Design review of a minibinder against a Cellulophaga PH domain-containing protein

This site posed the problem of covering greasy side chains without offending the charges beside them. On the target, a PH domain-containing protein from Cellulophaga, aromatic and aliphatic residues lay among glutamates and lysines, across a helical surface and the tail that followed it. A binder had to fit the shape of the nonpolar patches while leaving the charged groups access to water or a partner.

Target sequence (possibly a single domain of the protein): MRTFNLTESDTTILLKKDKAEIENWIENLEFINTELEYFTEIETKILKDNSINQLIQTLKRGNTLKLGILYRCESNMSKIRECDSMQCDTYYLNNHEKNRTSYLEHMKLCYQLKTKIYDNLLKFKVT

Starting binder, 64 residues: SLEEAFALYEQAKTTGSPKFLLELAEYGIENYGDDDDDDDEDEEEEPEEWQELLRSAVRAMMAQ

Modelled complex:
């Protein structure tokens, strides 16, 4: 039975894919920032629901934190070409997997908030 | 007017941003909510048309 080991070309391909993912995730989180600002106004002016307000504020903080982490990762990815060891490459690949898990969990929570807000807008009636 | 609300709905179908939902909801609150003193009552775009337009816009956003 054979096991596969990562080669230098495999590692380079994975790092290029991870860099592209980080760039895409940053774009998505920047859009979510603008969404959350509109959701804040919708809650404040329309829904007036404290539990929704608390969810929005929690996700705004999380979104800002994740953007900061990803901006730093993006900056460090531009330095990877100066890193010429398998241990350095493995470090970046492993850190990226942690970031992917954290990103996907955050996106799920943002989707759940969005659904909750829109469900409440469907019930909204002017008094 | 409802023509403006319909334009906001059409914009919603193309942008994906919730900005138009906020604007549409604010329009309804302002035009069908608490009136100021002296305004005339008669002016009457029906809140049911507006509410259906808002719900349609929300459903469009949920379908994206």
């Amino acid at each position: 039975m054979r096991t596969f080991n990562l080669t230098e070309s495999d590692t380079t391909i994975l790092l290029k894919k991870d860099k592209a993912e980080i760039e895409n995730w940053i774009e998505n989180l920047e859009f979510i920032n603008t969404e959350l600002e509109y959701f804040t106004e919708i809650e404040t002016k329309i829904l007036k629901d404290n539990s929704i307000n608390q969810l929005i504020q929690t996700l705004k903080r999380g979104n800002t934190l994740k953007l900061g982490i990803l901006y730093r990762c993006e900056s460090n990815m531009s330095k990877i070409r100066e890193c010429d060891s398998m241990q350095c490459d493995t470090y970046y690949l492993n850190n990226h997997e942690k970031n992917r898990t954290s990103y996907l969990e955050h996106m799920k929570l943002c989707y759940q908030l969005k659904t909750k807000i829109y469900d409440n807008l469907l019930k909204f009636k002017v008094t | 007017s409802l023509e403006e609300a319909f334009a906001l709905y059409e914009q919603a179908k193309t942008t994906g941003s919730p900005k138009f939902l906020l604007e549409l909801a604010e329009y309804g609150i302002e035009n069908y909510g608490d009136d100021d003193d002296d305004d005339d009552e008669d002016e009457e775009e029906e809140p049911e048309e507006w509410q259906e337009l808002l719900r349609s816009a929300v459903r469009a956003m949920m379908a994206q």

The structures and binding outcomes described here were all computed, and no affinity was measured in the laboratory.

The starting binder met the target with its second and third helices, which were joined by a long acidic loop. Helix 2 lay mainly against target Y38, E41, I42, K45 and I46, and helix 3 against target Y118, L121, L122 and the tail. Each variant was made from the baseline, the best design up to that point, and compared with it. Edits always refer to binder positions.

Variant 1. The edits S17N and D34G changed two loop residues of the binder, of which S17 grazed target Y38 and D34 had no lasting contact. Predicted binding improved, and the pair became part of the baseline. N17 still only brushed Y38, and G34 found no steady partner. Elsewhere, binder L21 gained packing on target L121 and binder Q51 formed a hydrogen bond to the backbone of target F124, while binder I29 left target I46. A small resettling of the interface may have been responsible, but neither edit could be credited alone.

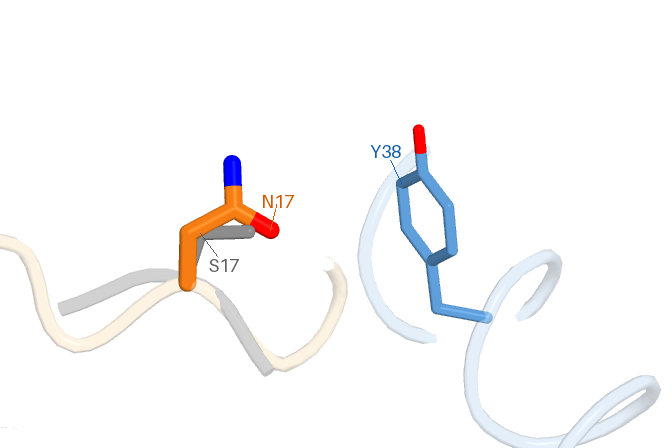
The S17N edit beside target Y38, with the old side chain in gray, the new one in orange and the target's residues in blue. Here and below, any dashes link polar atoms that lie close in one sampled model; the text goes by what most predictions agree on, which may be fewer bonds.

Variant 2. P47R replaced a proline at the start of binder helix 3 that rested on target V126. The result was an improvement in predicted binding, so R47 was carried forward. Arginine packed on the same valine, and the contacts therefore did not explain the gain. One possibility was that a positive charge suited a position directly after the binder's long run of acidic residues.

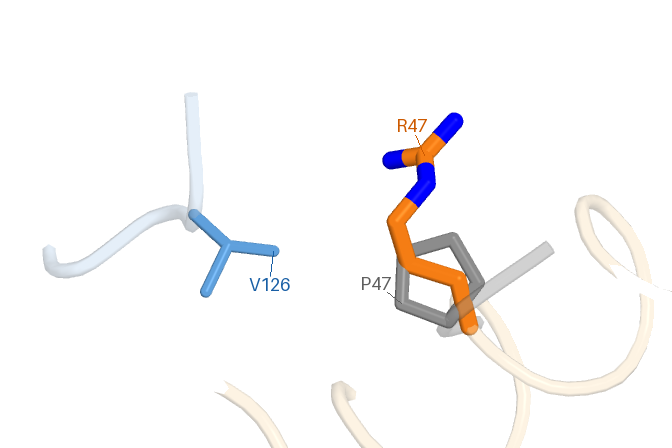
The P47R edit and target V126.

Variant 3. E26L put leucine in place of a helix 2 glutamate that formed a salt bridge with target K45. Predicted binding was greatly reduced, and the baseline stood. L26 packed on target I42 and the pose shifted: binder E23, I29 and E30 picked up target Y38, I46 and K45, respectively, but binder P18 lost its seat on target E35, Y38 and F39. The salt bridge had probably helped hold helix 2 in register, a job that extra nonpolar contact could not do.

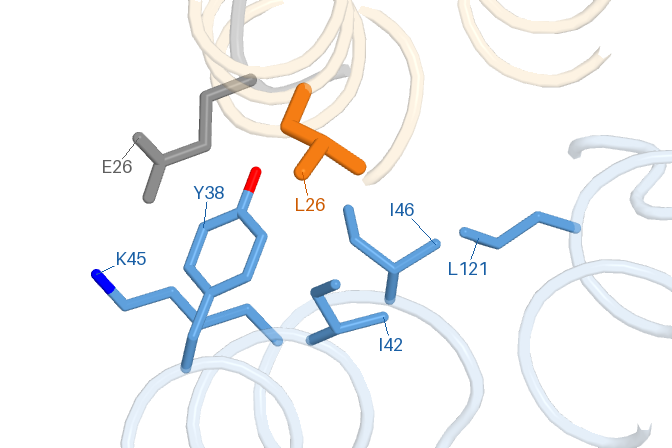
The E26L edit with target Y38, I42, K45, I46 and L121.

Variant 4. In helix 3, binder M61 lay against target Y118, and M61E exchanged it for an acid. This brought a large reduction in predicted binding, and methionine was retained. E61 still reached Y118, while contacts from binder L21 to target L121 and from binder R47 to target V126 disappeared. A flexible, nonpolar methionine suits an aromatic ring, whereas a carboxylate in the same place probably gave up water without gaining a compensating partner.

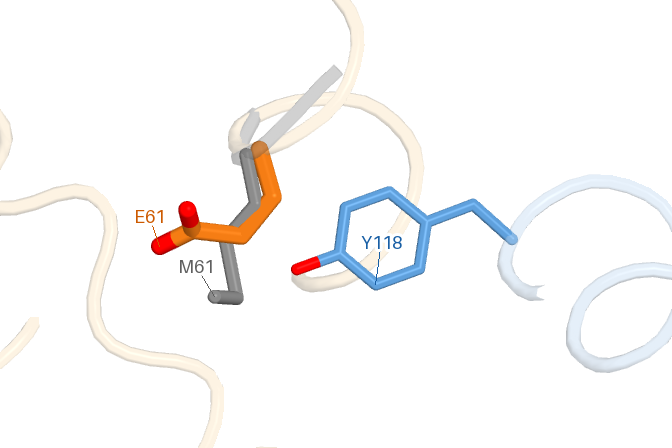
The M61E edit and target Y118.

Variant 5. L22F enlarged the helix 2 leucine that packed on target E41 and I42. Predicted binding was reduced, and the edit was dropped. The phenylalanine kept those neighbors and also touched target Y38, K45 and I46, while binder I29 regained target I46. Wider contact did not mean a better fit: the rigid ring may have crowded a space that leucine already filled well.

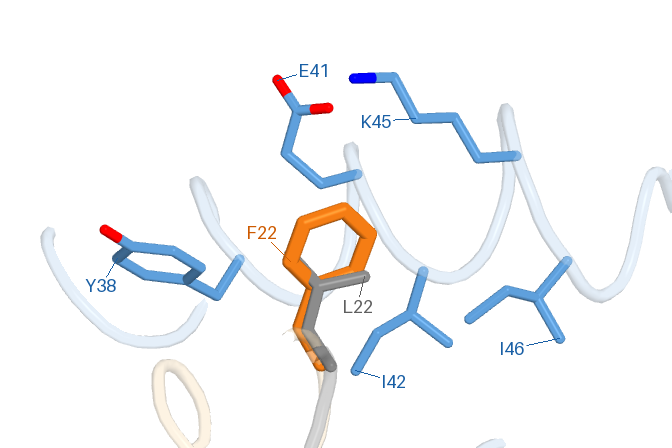
The L22F edit among target Y38, E41, I42, K45 and I46.

Variant 6. L22K placed a positive charge at the same position, where leucine had leaned on target E41 and I42. The baseline was kept because predicted binding was reduced. K22 packed on target Y38, E41 and I42 and made a salt bridge with E41, but it also came close to the like charge of target K45. Binder I29 gained target I46, and binder R47 lost target V126. Repulsion and poorer nonpolar packing may have outweighed the bridge. Taken with the phenylalanine result, this suggested a preference for a medium-sized aliphatic side chain.

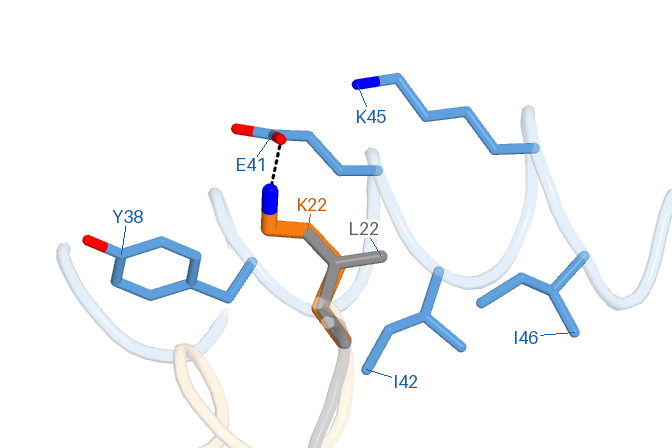
The L22K edit among target Y38, E41, I42, K45 and I46.

Variant 7. Binder Q51, in helix 3, was hydrogen-bonded to the backbone of target F124 before the edit Q51R. With arginine there, predicted binding was sharply reduced, and Q51 stayed. R51 bonded to the backbone of target V126 instead, and binder R55 was no longer near the like charge of target K125. Neither change clearly accounted for so large a loss. A long, positive side chain may have been awkward beside a target tail that already carried lysine.

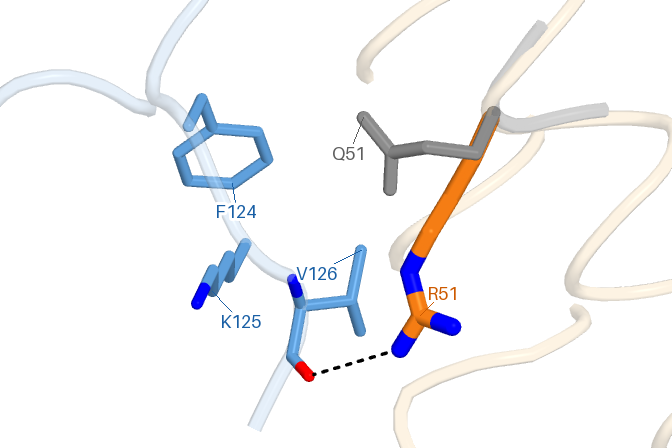
The Q51R edit with target F124, K125 and V126.

Variant 8. W50Y and R59F were made together in helix 3, where binder W50 covered target F124 and V126 and binder R59 touched target L122. Predicted binding was essentially unchanged, and neither edit was adopted. Y50 kept V126 but not F124, and F59 stayed on L122. Around the target's tail, binder R47 moved from V126 to T127, binder D36 reached T127, binder Q51 packed on K125, and binder R55 drew away from that lysine. Both edits could have been harmless, or a gain from one could have hidden a loss from the other.

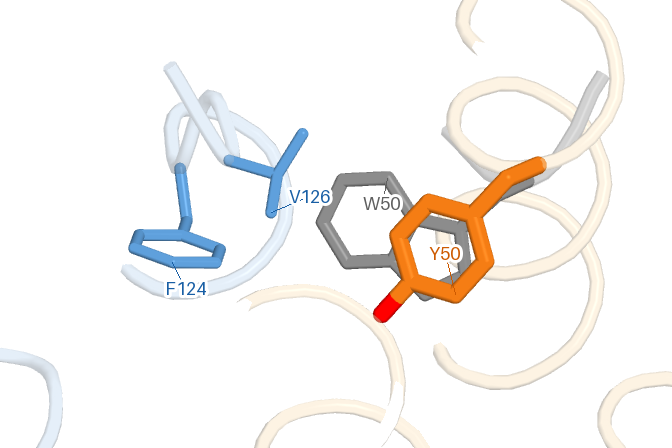
The W50Y edit with target F124 and V126.

Variant 9. L21K introduced lysine at a helix 2 position where leucine packed on target Y118 and L121. A steep reduction in predicted binding followed, leaving the baseline as it was. The variant could not be placed on the target with confidence, so its contacts were unknown. The likely cause was a charge forced into a nonpolar environment, which could have disturbed the interface, the packing of the binder's own helices, or both.

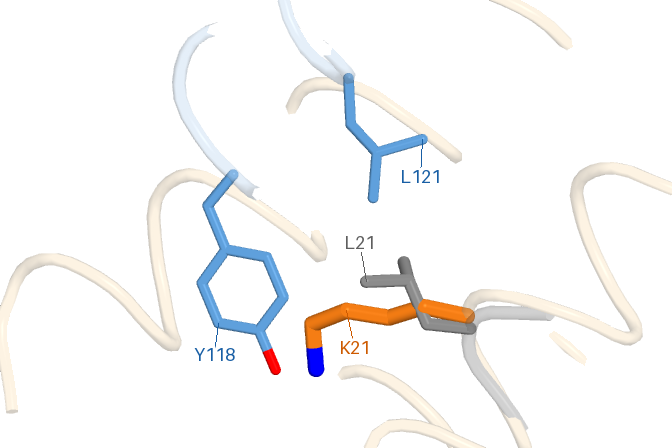
The L21K edit with target Y118 and L121.

Variant 10. I29V shortened the helix 2 isoleucine lying on target F124 and V126, while Q51D replaced the glutamine bonded to the F124 backbone. The pair left predicted binding about the same and was not carried forward. V29 preserved the isoleucine's contacts, but D51 only skimmed target F124 and K125. The hydrogen bond thus appeared dispensable, at least in this combination. That pointed to arginine's length or charge, more than the missing bond, as the trouble in variant 7.

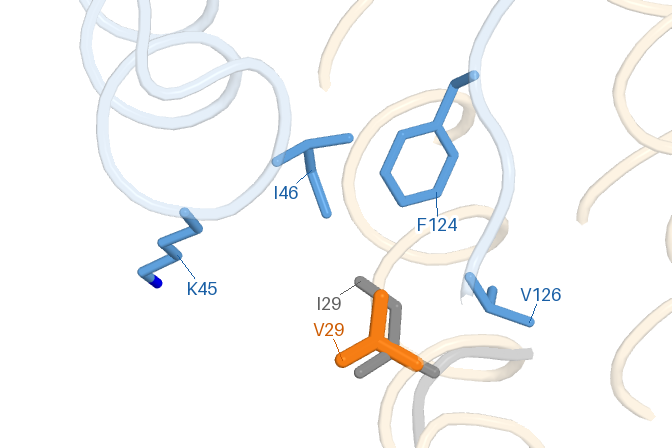
The I29V edit with target K45, I46, F124 and V126.

Variant 11. F6Y altered a helix 1 residue with no steady target contact, and G34D restored aspartate in the binder loop, where glycine now made a backbone-to-backbone hydrogen bond with target T127. No real change in predicted binding resulted, so the baseline remained. Neither new residue held on to the target, and binder R47 lost target V126. These peripheral contacts seemed to be worth little, and the result cast doubt on glycine as the source of the gain in variant 1.

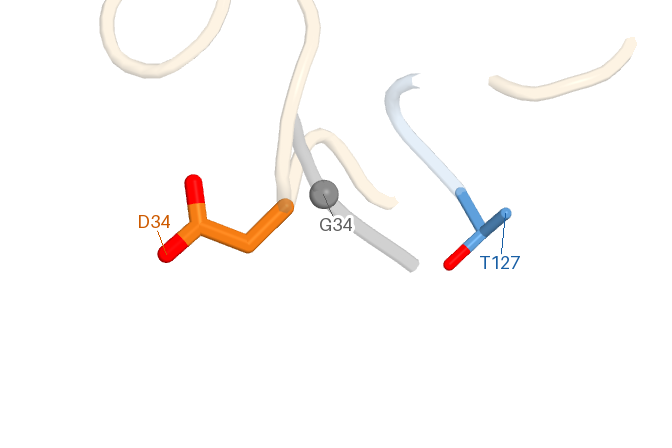
The G34D edit and target T127.

Variant 12. I29L and V58M changed two nonpolar binder residues: I29 touched target F124 and V126, and V58, in helix 3, sat among target Y118, L121 and L122. Predicted binding was heavily reduced, and both edits were discarded. No reliable binding arrangement emerged. Since the replacements were also nonpolar, shape was the likelier problem. Methionine may have been too long for the valine's space, or leucine's different branching may have fitted poorly, but the effects could not be separated.

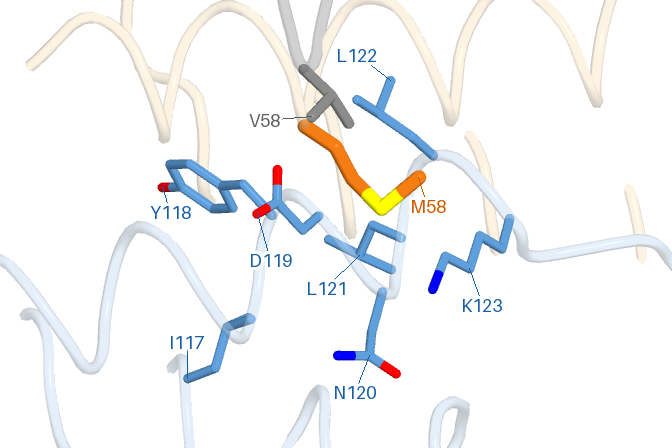
The V58M edit, with the variant laid onto the earlier design's pose, near target I117, Y118, D119, N120, L121, L122 and K123.

Variant 13. L54F put an aromatic ring on helix 3 where leucine made only glancing contact with target F124. Predicted binding improved, and F54 joined the baseline. The ring packed on target L121 and F124, apparently filling nonpolar space that leucine had left open. Its neighbors adjusted: binder R47, Q51 and M62 gained packing on target T127, K125 and L122, respectively, while binder L21 and R55 gave up packing on target L121 and L122. Unlike position 22, this position seemed to have room for a ring.

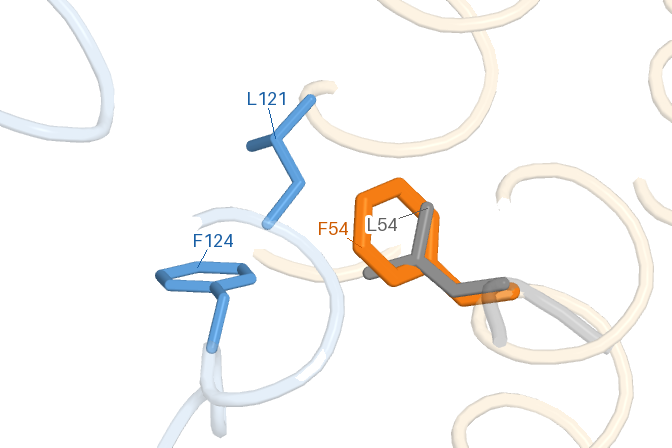
The L54F edit with target L121 and F124.

Variant 14. V58W substituted tryptophan for the valine nestled against target Y118, L121 and L122. The edit reduced predicted binding by a wide margin, and valine was kept. The binder took a different pose, in which W58 packed on target L55, L59 and L109 and formed a hydrogen bond with target Q112. The bulky indole probably could not fit the original site. The methionine-containing variant 12 was consistent with such a size limit, although its second edit made it weaker evidence.

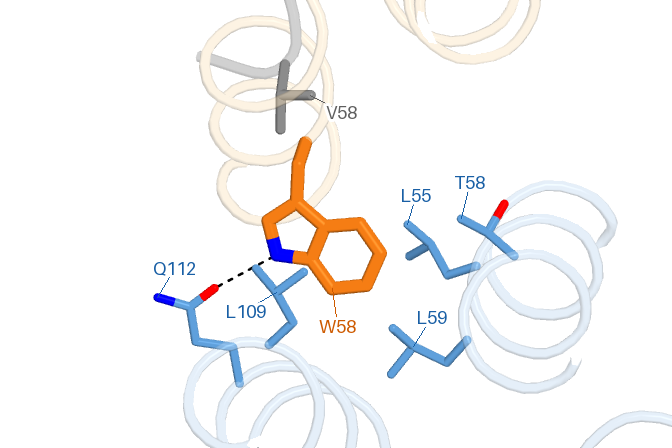
The V58W edit, with the old binder laid onto the new pose, near target L55, T58, L59, L109 and Q112.

Variant 15. D36H changed an aspartate in the binder's acidic loop that touched target T127. Predicted binding held about level, and the baseline did not change. H36 had no consistent partner on the target, and binder R47 also let go of T127. Contact with the target's terminal residue appeared to contribute little.

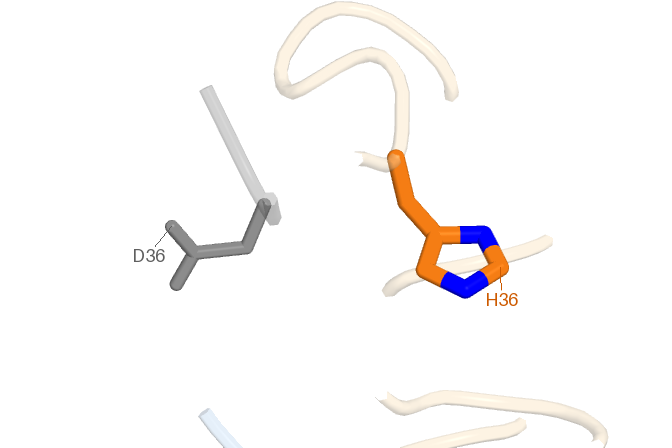
The D36H edit, with the old binder laid onto the new pose and no target residue near enough to be drawn.

Variant 16. G34E added an acidic side chain to the loop glycine, which in this baseline just brushed target V126 and T127. It made no appreciable difference to predicted binding and was not adopted. E34 made no stable target contact. As with aspartate in variant 11, the side chain probably stayed in solvent, where its identity mattered little.

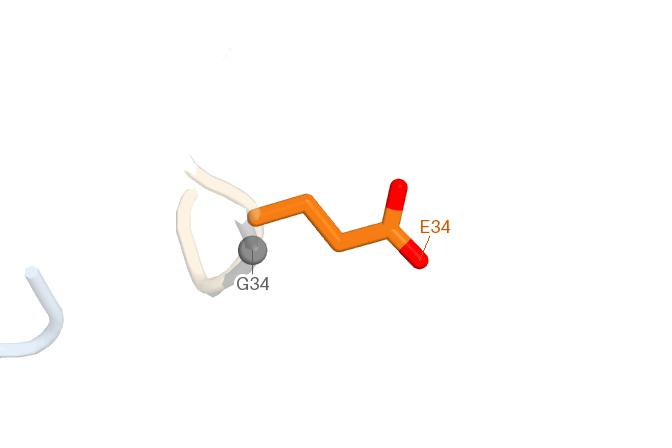
The G34E edit, with no target residue near enough to be drawn.

Variant 17. D36Y placed an aromatic residue where the loop aspartate met target T127. Predicted binding was effectively unchanged, so D36 remained. Like histidine before it, tyrosine did not settle on the target. A ring on this presumably mobile loop seemed to have no nonpolar surface to rest against.

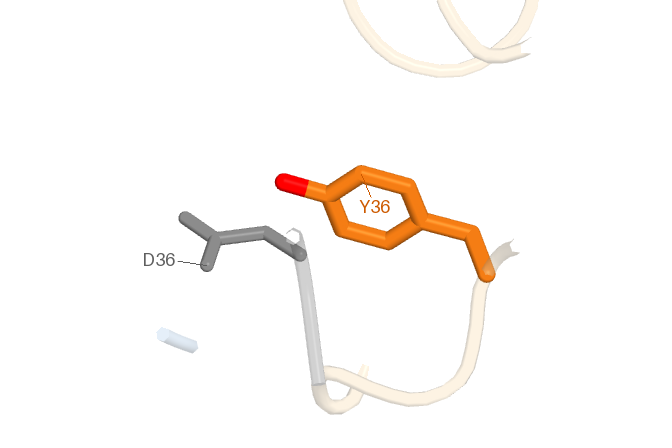
The D36Y edit, with the old binder laid onto the new pose and no target residue near enough to be drawn.

Variant 18. I29V, this time on its own, trimmed the isoleucine that packed on target F124. The variant matched the baseline in predicted binding, and isoleucine was retained. V29 still packed on F124, suggesting, in agreement with variant 10, that either beta-branched side chain could serve here.

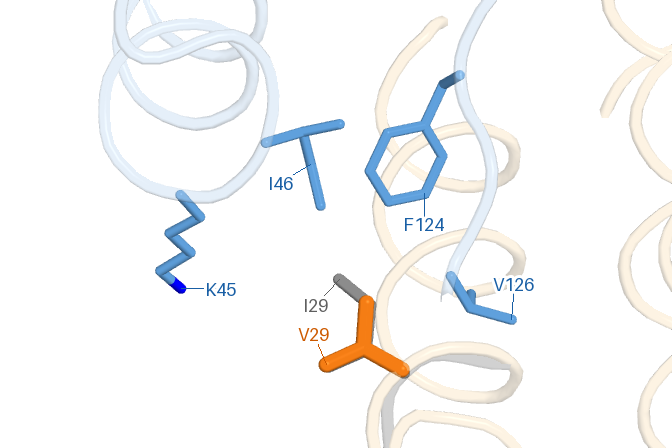
The I29V edit with target K45, I46, F124 and V126.

The best design overall was variant 13, which carried S17N, D34G, P47R and L54F. Its predicted binding was greatly improved over the start, and its interface was modelled with confidence.

Final binder: SLEEAFALYEQAKTTGNPKFLLELAEYGIENYGGDDDDDDEDEEEEREEWQELFRSAVRAMMAQ

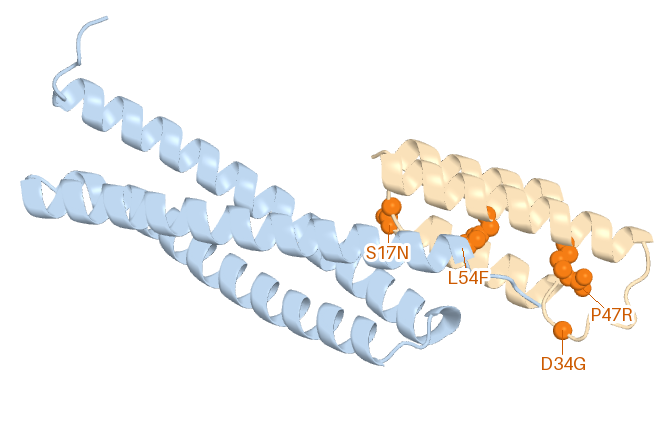
The whole final complex, with the target in pale blue, the binder in pale orange and the side chains that differ from the start as orange spheres.

The predictions favored a closely fitted nonpolar surface over target Y118, L121, L122 and F124. On the binder, that meant leucine at 21, phenylalanine at 54, a small valine at 58 and methionine at 61, with isoleucine or valine at 29. Binder W50 and M62 extended this surface, though neither was tested alone. Along the other side of the site, the favored arrangement had binder P18 seated on target E35, Y38 and F39, a leucine at 22 against target E41 and I42, and a glutamate at 26 paired with target K45. Near the target's tail, arginine was preferred to proline at binder 47, and glutamine served at 51, where aspartate was tolerated in a paired edit.

The changes to avoid, by these predictions, were charge at binder 21, 22 or 61, a large ring at 22 or 58, the combination of I29L with V58M, arginine at 51, and trading the salt bridge at 26 for nonpolar packing. Loop positions 34 and 36 accepted the replacements tried but offered no clear benefit. Added bulk was favored at position 54, where a nonpolar patch on the target had been only loosely covered.